# Two Helices Against a Basic Surface: A Case Study in Molecular Recognition

The target is the Rorf148 protein, possibly a single domain of it.

Target sequence: MMSKQDRINRRRRNIMKDAHRIAKLIVSNVGDYMVAMKLALKTVYAYKAMRKEVSSRGNAVEMHTLPLLDGYARQQFEPEFVAGIPAWAIKKDFMSSSAQDILYFTIDTKVVKETEKAVEIEFATKNPKEHGYVDHHHTWVAKSIMAA

Starting binder sequence: QITEEEFKKRMRRLDEMFDKQMKKLFKLEASGDEDNDEEIEEVDDIMEAIARAESKLQRKYREQRRRKQ

Co-folded model of the target and the binder:
Amino acid sequence: MMSKQDRINRRRRNIMKDAHRIAKLIVSNVGDYMVAMKLALKTVYAYKAMRKEVSSRGNAVEMHTLPLLDGYARQQFEPEFVAGIPAWAIKKDFMSSSAQDILYFTIDTKVVKETEKAVEIEFATKNPKEHGYVDHHHTWVAKSIMAA
Amino acid sequence: QITEEEFKKRMRRLDEMFDKQMKKLFKLEASGDEDNDEEIEEVDDIMEAIARAESKLQRKYREQRRRKQ
């Protein structure tokens, strides 16, 4: 029979384990591991009861990542640029769900077409909840708004 | 119904409260003293309450904005 202290220690280990997993998923978008850990801990704490109900059969990290990250990311932790393209241009060019995937889950980018004044950029995104799938998004961007 | 300014103000206060508890938690865990276990449990509960309040506020404000569109 587990003691009260053993249950507390197990709960804390699980919280910290899940938080580190989430932090690793988002650290490249946030740019600071301690900031990523803060967001991750908020995620784990906010969904702790829901985690028991939803994750009874699997890894809770993926089930907790997107709902809270969506809320936090739109407020404070949005990257200023993805592949030199400003976030406001991405939000202008794409529907909200696609813009969020590009801002937070881009794994690769490339120039697909180019003219004298513009490039067509393709973003490859891998949303943690879409195991095995990479989505592709493209838009034309004026060279004048890109970061060097 | 709340304004964007009031929403940001409430979010900032909740974030500050969370930061305070998070720093306290890391300090207590770094000490490794089992006598801190009750205080760690209290901090854990407070952090959970703050995170839930923050998530609830974000959801309500998101819904408020959607209804105006």

Every structure and every binding outcome described here is computed; nothing has been measured in a laboratory.

## 1. Asp19Thr

Asp19 lies in the binder's first helix, where it rests against the target's Lys38 and forms a salt bridge with it. The mutation replaces the acid with a small, neutral, polar side chain.

On the matter of Asp19Thr, binding is predicted to improve, and the variant becomes the best design so far. Thr19 keeps hold of the target's Lys38 through a hydrogen bond instead of a charge pair. Elsewhere, binder Phe7 loses its contact with target Gln75, and binder Glu54 its packing against target Tyr72. These changes do not explain the gain.

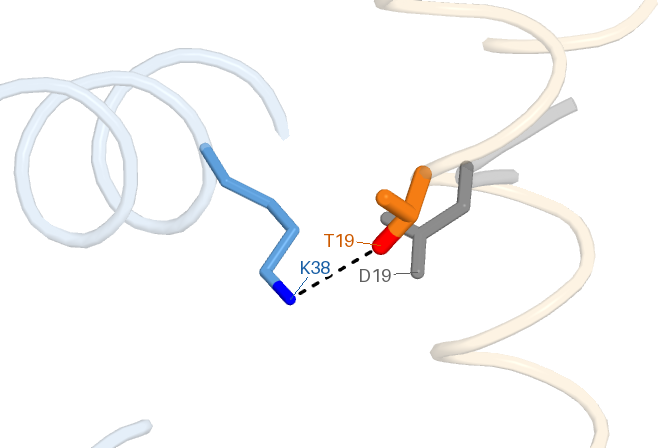
Asp19Thr beside the target's Lys38, with the old side chain in gray, the new one in orange and the target's residue in blue. These views use one predicted model apiece and draw its polar contacts as dashes; the text follows the consensus of the predictions, so the two can differ.

## 2. Phe18Met/Asp44Val

Phe18, in the first helix, lies against the target's Lys38, Leu41, Lys42 and Tyr45. Asp44, in the second helix, packs against the target's Tyr45 and hydrogen-bonds to it. Both mutations install aliphatic side chains.

In our computational screen, Phe18Met/Asp44Val was predicted to weaken binding severely, so the best design so far is unchanged. Neither new residue has a reliably predicted place at the interface. The pair removes an aromatic ring and a negative charge together, and the result cannot be assigned to either loss.

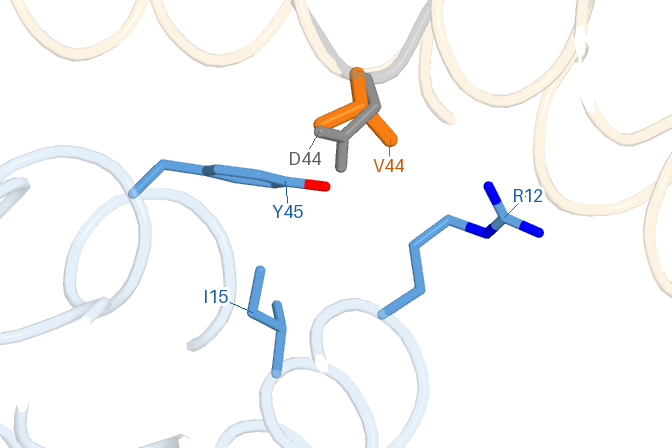
Asp44Val, with the variant laid onto the earlier design's pose, near the target's Arg12, Ile15 and Tyr45.

## 3. Met22Trp/Ile40Asp

Met22, in the first helix, packs against the target's Lys38 and Leu41. Ile40, in the second, covers the target's Arg12. One mutation enlarges a hydrophobic side chain; the other replaces one with an acid.

There is reason to expect, from the prediction, that Met22Trp/Ile40Asp makes binding to the target neither stronger nor weaker. It is not carried forward. The binder shifts, and Trp22 spreads over the target's Met34, Met37, Lys38 and Leu41, while Asp40 meets the target's Arg12 only through a backbone hydrogen bond. Binder Asp44 and Glu48 both lose their packing against target Tyr45, which may offset the wider contact of Trp22.

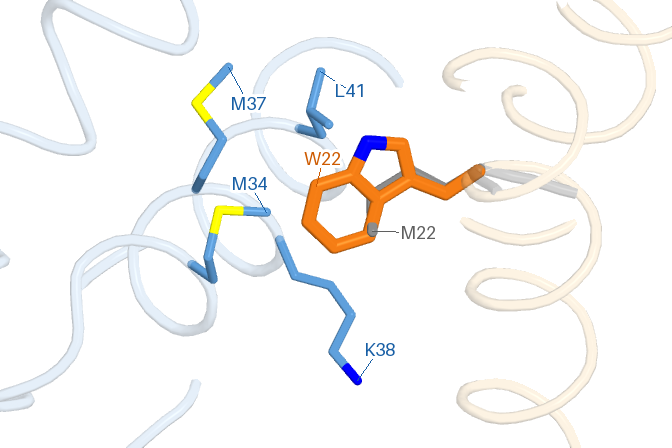
Met22Trp, with the old binder laid onto the new pose, near the target's Met34, Met37, Lys38 and Leu41.

## 4. Phe18Trp

Here Phe18 changes alone, from one aromatic residue to a larger one. The original ring touches the target's Lys38, Leu41, Lys42 and Tyr45.

In the Phe18Trp variant, the interaction with the target is predicted to be greatly weakened, and Phe18 stays. Trp18 touches the same four target residues, and binder Glu48 even gains a salt bridge with target Lys52. The contacts therefore do not account for the loss, though the bulkier ring may fit this site less well.

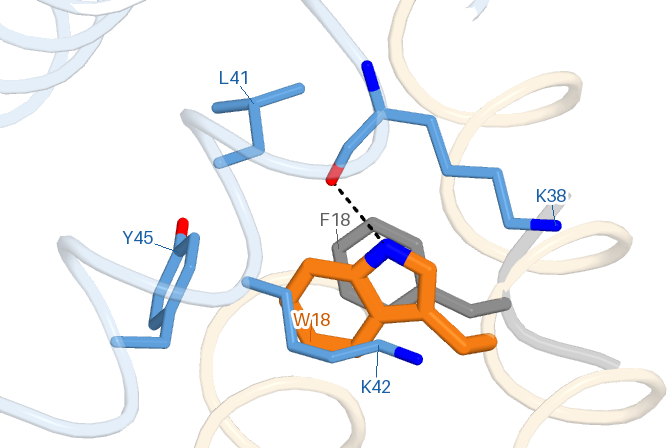
Phe18Trp among the target's Lys38, Leu41, Lys42 and Tyr45.

## 5. Phe18Asp/Asp44Ile

This variant puts an acid in place of Phe18, which packs against target Lys38, Leu41, Lys42 and Tyr45. It also puts a branched hydrophobic residue in place of Asp44, the hydrogen-bonding partner of target Tyr45.

The binder bearing Phe18Asp/Asp44Ile is predicted to engage the target far less tightly than the best design so far, which remains in place. Neither new side chain settles into a dependable predicted position. Asp18 lacks the hydrophobic surface of phenylalanine, a likely handicap, but the two mutations are not separated here.

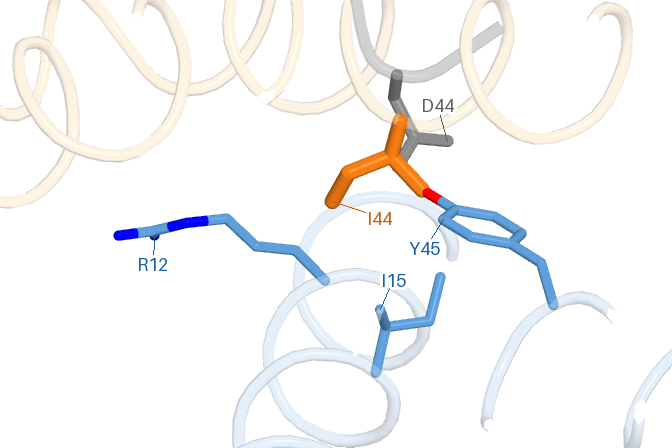
Asp44Ile near the target's Arg12, Ile15 and Tyr45.

## 6. Glu41Asn

Glu41 sits in the second helix, with its side chain against the target's Ile8. Asparagine is shorter and carries no charge.

It seems that the Glu41Asn variant is predicted to bind the target about as strongly as the best design so far, and it is not adopted. Asn41 exchanges the contact with target Ile8 for a hydrogen bond to target Arg12. Meanwhile binder Glu48 no longer packs against target Lys48, nor binder Ala51 against target Ala46. The new polar contact may simply balance what is lost.

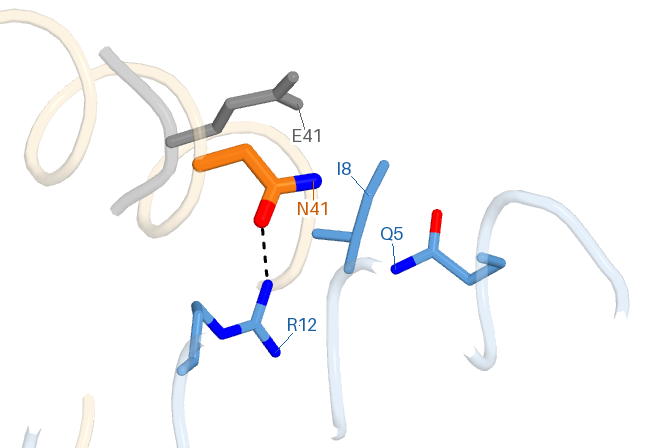
Glu41Asn near the target's Gln5, Ile8 and Arg12.

## 7. Asp44Ser/Glu48Trp

Both positions are in the second helix. Asp44 packs against and hydrogen-bonds to target Tyr45; Glu48 lies against target Tyr45 and Lys48. The mutations remove two acids, leaving one small polar residue and one large aromatic.

On the matter of Asp44Ser/Glu48Trp, binding is predicted to suffer badly, and neither mutation is kept. Ser44 has only marginal contact with the target's Arg12 and Tyr45, and Trp48 retains Tyr45 alone. Binder Ala51 also loses its packing against target Lys42 and Ala46. Losing two negative charges beside a basic surface is a plausible cause, although the pair does not show which matters more.

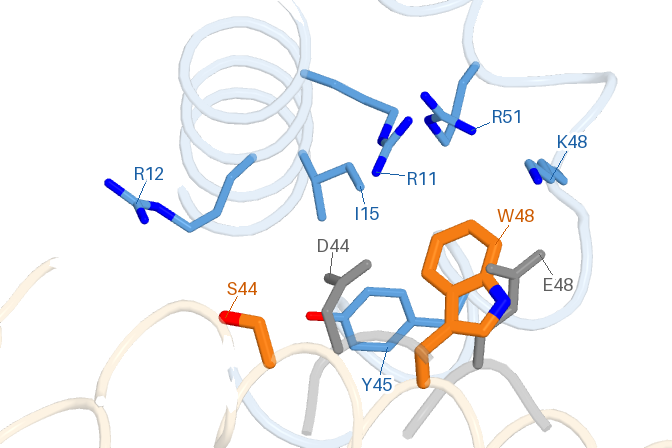
Asp44Ser/Glu48Trp near the target's Arg11, Arg12, Ile15, Tyr45, Lys48 and Arg51.

## 8. Asp15Asn/Glu41Arg

Asp15, in the first helix, forms salt bridges with the target's Lys38 and Lys42. Glu41, in the second, rests on the target's Ile8. One acid becomes neutral and the other becomes basic.

In our computational screen, Asp15Asn/Glu41Arg was predicted to weaken binding severely, and the best design so far stands. Asn15 still hydrogen-bonds to both target lysines, and Arg41 still packs against target Ile8. Contacts survive, then, but the binder has become more positive against a basic surface, which probably costs it attraction. The two contributions remain unseparated.

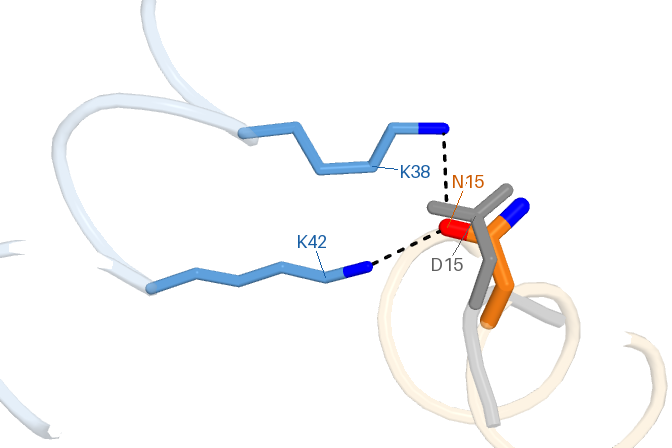
Asp15Asn beside the target's Lys38 and Lys42.

## 9. Phe26Tyr/Glu48Ala

Phe26, near the end of the first helix, packs against the target's Met34. Glu48 packs against the target's Tyr45 and Lys48. The variant adds a hydroxyl group to the ring and trims the acid to a methyl group.

There is reason to expect, from the prediction, that Phe26Tyr/Glu48Ala leaves binding neither stronger nor weaker, and it is not adopted. Tyr26 reaches the target's Met16 as well as Met34, while Ala48 keeps only Tyr45. The added contact of the tyrosine may compensate for the shortened residue 48.

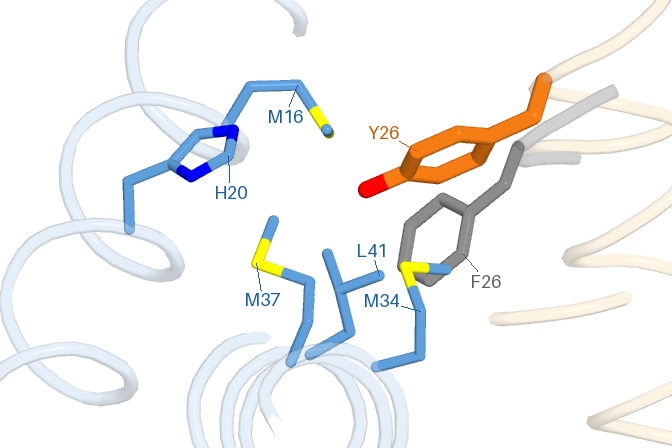
Phe26Tyr near the target's Met16, His20, Met34, Met37 and Leu41.

## 10. Asp44Tyr/Glu48Thr

The same two acids of the second helix change again. Asp44 contacts target Tyr45 by packing and a hydrogen bond, and Glu48 packs against target Tyr45 and Lys48. Tyrosine and threonine replace them, both polar but uncharged.

In the Asp44Tyr/Glu48Thr variant, the interaction with the target is predicted to be greatly weakened, and the mutations are dropped. Neither Tyr44 nor Thr48 can be placed reliably. The loss of both negative charges may again be at fault, but the pair does not divide the blame.

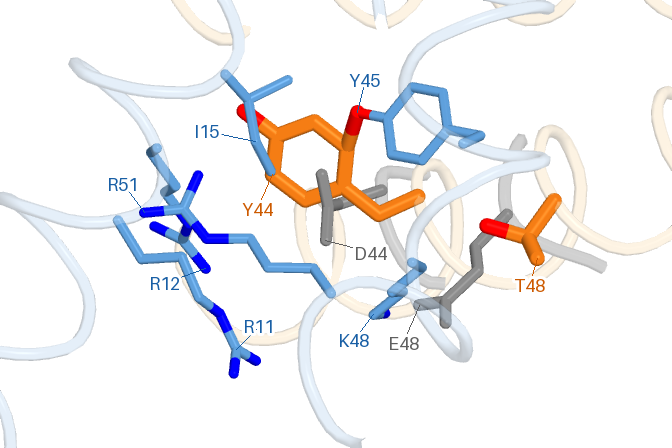
Asp44Tyr/Glu48Thr near the target's Arg11, Arg12, Ile15, Tyr45, Lys48 and Arg51.

## 11. Thr19Val/Asp44Gln

Thr19 hydrogen-bonds to the target's Lys38, and valine has a similar shape without the hydroxyl. Asp44, which packs against and hydrogen-bonds to target Tyr45, becomes its longer, neutral relative glutamine.

The binder bearing Thr19Val/Asp44Gln is predicted to engage the target less tightly than the best design so far, which is retained. Val19 has little contact with target Lys38. Gln44 holds target Tyr45 and adds a hydrogen bond to target Arg11, so its contacts look intact. The missing hydroxyl at 19 and the missing charge at 44 are both possible reasons.

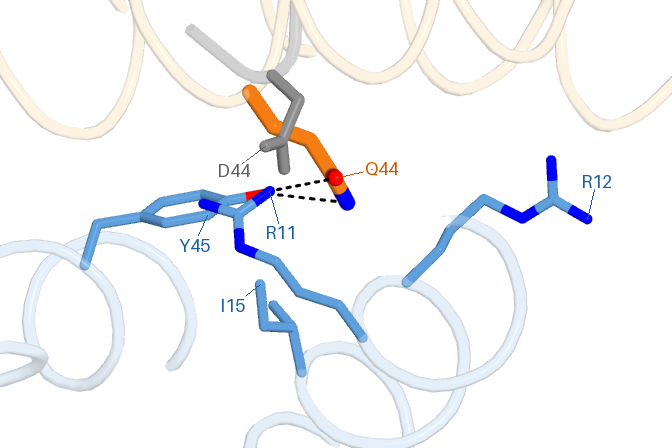
Asp44Gln near the target's Arg11, Arg12, Ile15 and Tyr45.

## 12. Leu25Tyr/Ile40Leu

Leu25, in the first helix, only grazes the target's Tyr45. Ile40, in the second, packs against the target's Arg12. The first mutation introduces an aromatic ring with a hydroxyl; the second is a subtle change of shape.

It seems that the Leu25Tyr/Ile40Leu variant is predicted to bind the target more strongly than its predecessor, and it becomes the best design so far. Tyr25 packs against the target's Arg12 and Met16 and hydrogen-bonds to Arg12, while Leu40 keeps its place on Arg12. A side chain both aromatic and polar suits this mixed site, a likely source of the gain, though the mutations were not tested apart.

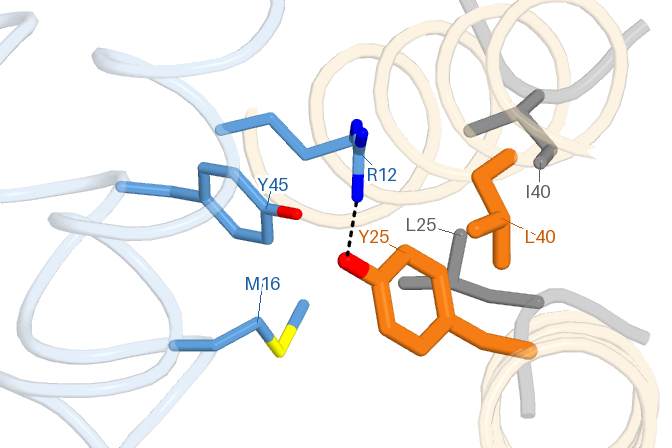
Leu25Tyr/Ile40Leu near the target's Arg12, Met16 and Tyr45.

## 13. Glu41His

In the new background, Glu41 packs against the target's Ile8 and also hydrogen-bonds to the target's Gln5. Histidine replaces the acid with an aromatic, polar ring.

On the matter of Glu41His, binding is predicted to be unaffected, so Glu41 remains for now. His41 keeps the packing against target Ile8 but gives up the hydrogen bond to Gln5. Binder Asp37 gains a salt bridge with target Arg13, which may make up the difference.

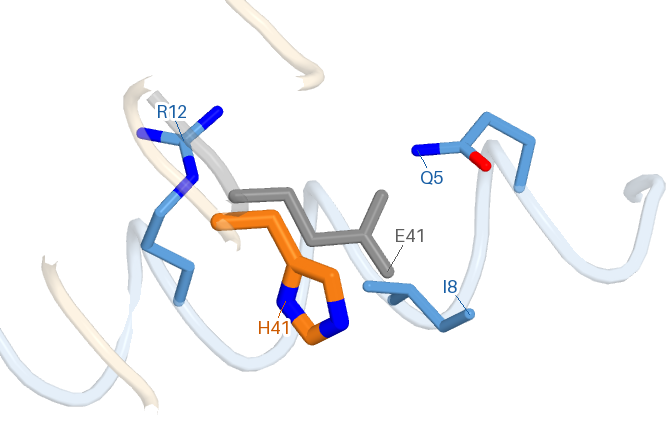
Glu41His near the target's Gln5, Ile8 and Arg12.

## 14. Glu41Asn/Arg52Val

Glu41 again packs against target Ile8 and hydrogen-bonds to target Gln5. Arg52, further along the second helix, places its positive charge near another, the target's Lys52. The variant combines asparagine at 41 with an uncharged valine at 52.

In our computational screen, Glu41Asn/Arg52Val was predicted to strengthen binding, and it becomes the best design so far. Asn41 keeps target Ile8 and hydrogen-bonds to target Asn9 and Arg12. Val52 makes no lasting contact, but its arrival removes a probable repulsion between like charges. How the benefit divides between the two is unknown.

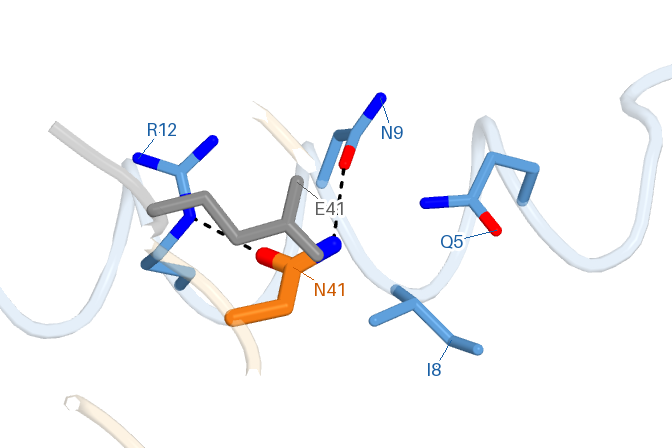
Glu41Asn near the target's Gln5, Ile8, Asn9 and Arg12.

## 15. Asn41Gln/Asp44Lys

Asn41 now packs against target Ile8 and hydrogen-bonds to target Asn9 and Arg12. Asp44 forms a salt bridge with target Arg11, packs against Arg12 and Tyr45, and hydrogen-bonds to Tyr45. The mutations lengthen the amide and reverse the charge.

There is reason to expect, from the prediction, that Asn41Gln/Asp44Lys makes binding to the target weaker, and it is set aside. The binder shifts: Gln41 retains only target Arg12, while Lys44 packs against target Met16 and reaches Tyr45 through its backbone. Binder Tyr25 also loses target Arg12. A lysine facing target arginines is probably unfavorable, but Gln41 may contribute.

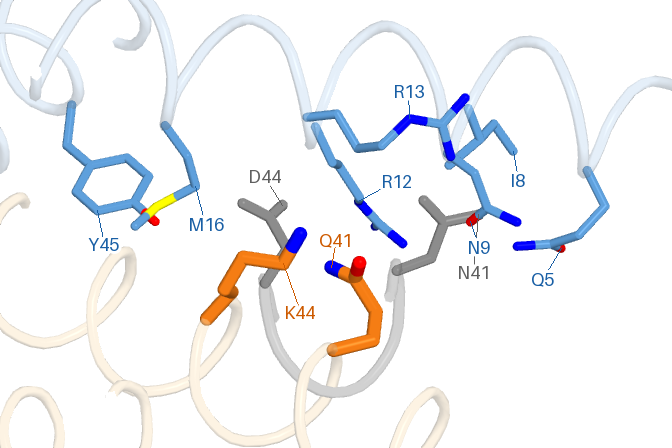
Asn41Gln/Asp44Lys near the target's Gln5, Ile8, Asn9, Arg12, Arg13, Met16 and Tyr45.

## 16. Phe18Glu

Phe18 is again changed alone. It still covers the target's Lys38, Leu41, Lys42 and Tyr45, and glutamate offers a negative charge to the two lysines.

In the Phe18Glu variant, the interaction with the target is predicted to be greatly weakened, and Phe18 is kept. Glu18 does form a salt bridge with target Lys42, but it loses the other three residues. The binder shifts, and binder Asp15 gives up its own salt bridge with Lys42. One new charge pair apparently cannot replace the hydrophobic contact of the ring.

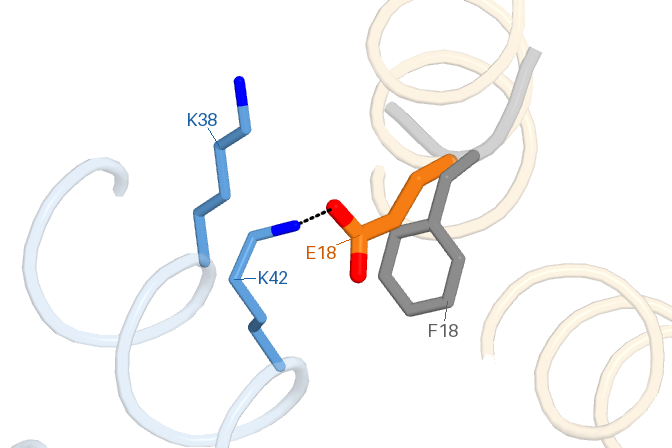
Phe18Glu, with the old binder laid onto the new pose, beside the target's Lys38 and Lys42.

## 17. Ala51Trp/Arg62Leu

Ala51, in the second helix, packs against the target's Lys42 and Tyr45. Arg62, near the far end of that helix, has only slight contact with the target's Gln75. The variant makes both positions more hydrophobic.

The binder bearing Ala51Trp/Arg62Leu is predicted to engage the target as tightly as the best design so far, but no better, and it is not adopted. Trp51 adds target Ala46 and Ala49 to its contacts, while Leu62 has none that last. The pose moves, and binder Asp44 and Glu54 lose packing against target Tyr45 and Lys42, respectively, which may cancel the gain in surface.

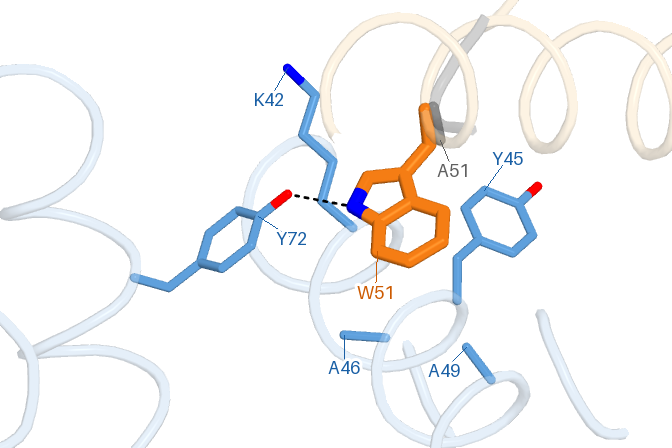
Ala51Trp, with the old binder laid onto the new pose, near the target's Lys42, Tyr45, Ala46, Ala49 and Tyr72.

## 18. Asn41Gln/Asp44Tyr

Asn41, which contacts target Ile8, Asn9 and Arg12, again becomes glutamine. Asp44, with its salt bridge to target Arg11 and its contacts with Arg12 and Tyr45, becomes tyrosine.

It seems that the Asn41Gln/Asp44Tyr variant is predicted to bind the target far less strongly than the best design so far, which is left unchanged. Gln41 packs only against target Arg12. Tyr44 lies against target Arg12 and Met16, without the salt bridge or any contact with Tyr45. Losing the acid is a likely cause, with Gln41 a possible accomplice.

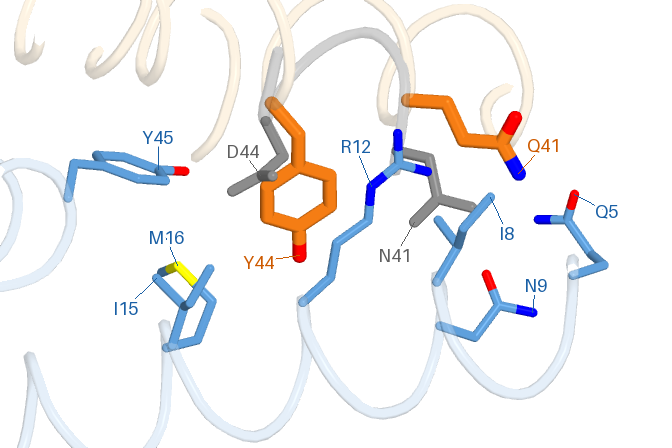
Asn41Gln/Asp44Tyr near the target's Gln5, Ile8, Asn9, Arg12, Ile15, Met16 and Tyr45.

## The Final Design

The overall best is the design carrying Asp19Thr, Leu25Tyr/Ile40Leu and Glu41Asn/Arg52Val. It is predicted to bind far better than the starting binder.

Final binder sequence: QITEEEFKKRMRRLDEMFTKQMKKYFKLEASGDEDNDEELNEVDDIMEAIAVAESKLQRKYREQRRRKQ

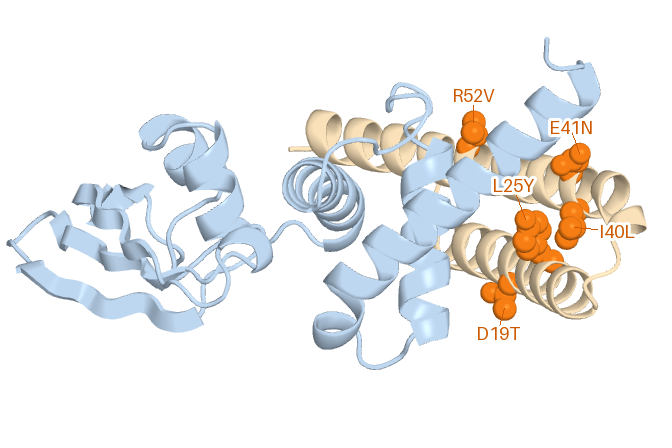
The whole final complex, with the target in pale blue, the binder in pale orange and the side chains that differ from the start shown as orange spheres.

## What This Target Wants from a Binder

The predictions favor a hydrophobic core in the first helix flanked by acids. Phenylalanine at 18 is the clearest requirement: tryptophan and glutamate each fail there alone, and methionine and aspartate fail in pairs. Met22 and Phe26 cover the target's Met34 and its neighbors. Larger or more polar aromatics there are tolerated in pairs, without benefit.

The target's Arg11, Arg12, Arg13, Lys38 and Lys42 favor negative partners. Asp15, Asp37 and Asp44 supply them in the final design. Every replacement of Asp44 accompanies a predicted loss, but always alongside another mutation, so its importance is probable rather than proven. Asp15 is supported by one paired variant, and Asp37 by its contacts alone. Acid is not needed everywhere, since threonine at 19 is predicted to improve on aspartate.

Tyrosine at 25 suits the target's Arg12 and Met16, though its benefit arrived with Leu40. Position 41 accepts glutamate, asparagine or histidine, and asparagine belongs to the best combination. Glutamine there appears only in weaker pairs. At 48, alanine is tolerated in one pair, so the acid may be less critical than Asp44.

The predictions advise against adding positive charge near the target's basic residues, as the pairs containing Glu41Arg and Asp44Lys suggest. They also caution against trading the ring at 18 for a salt bridge, and against assuming that more contact means stronger binding: Trp18 keeps every contact of Phe18 and is still predicted to bind far less well.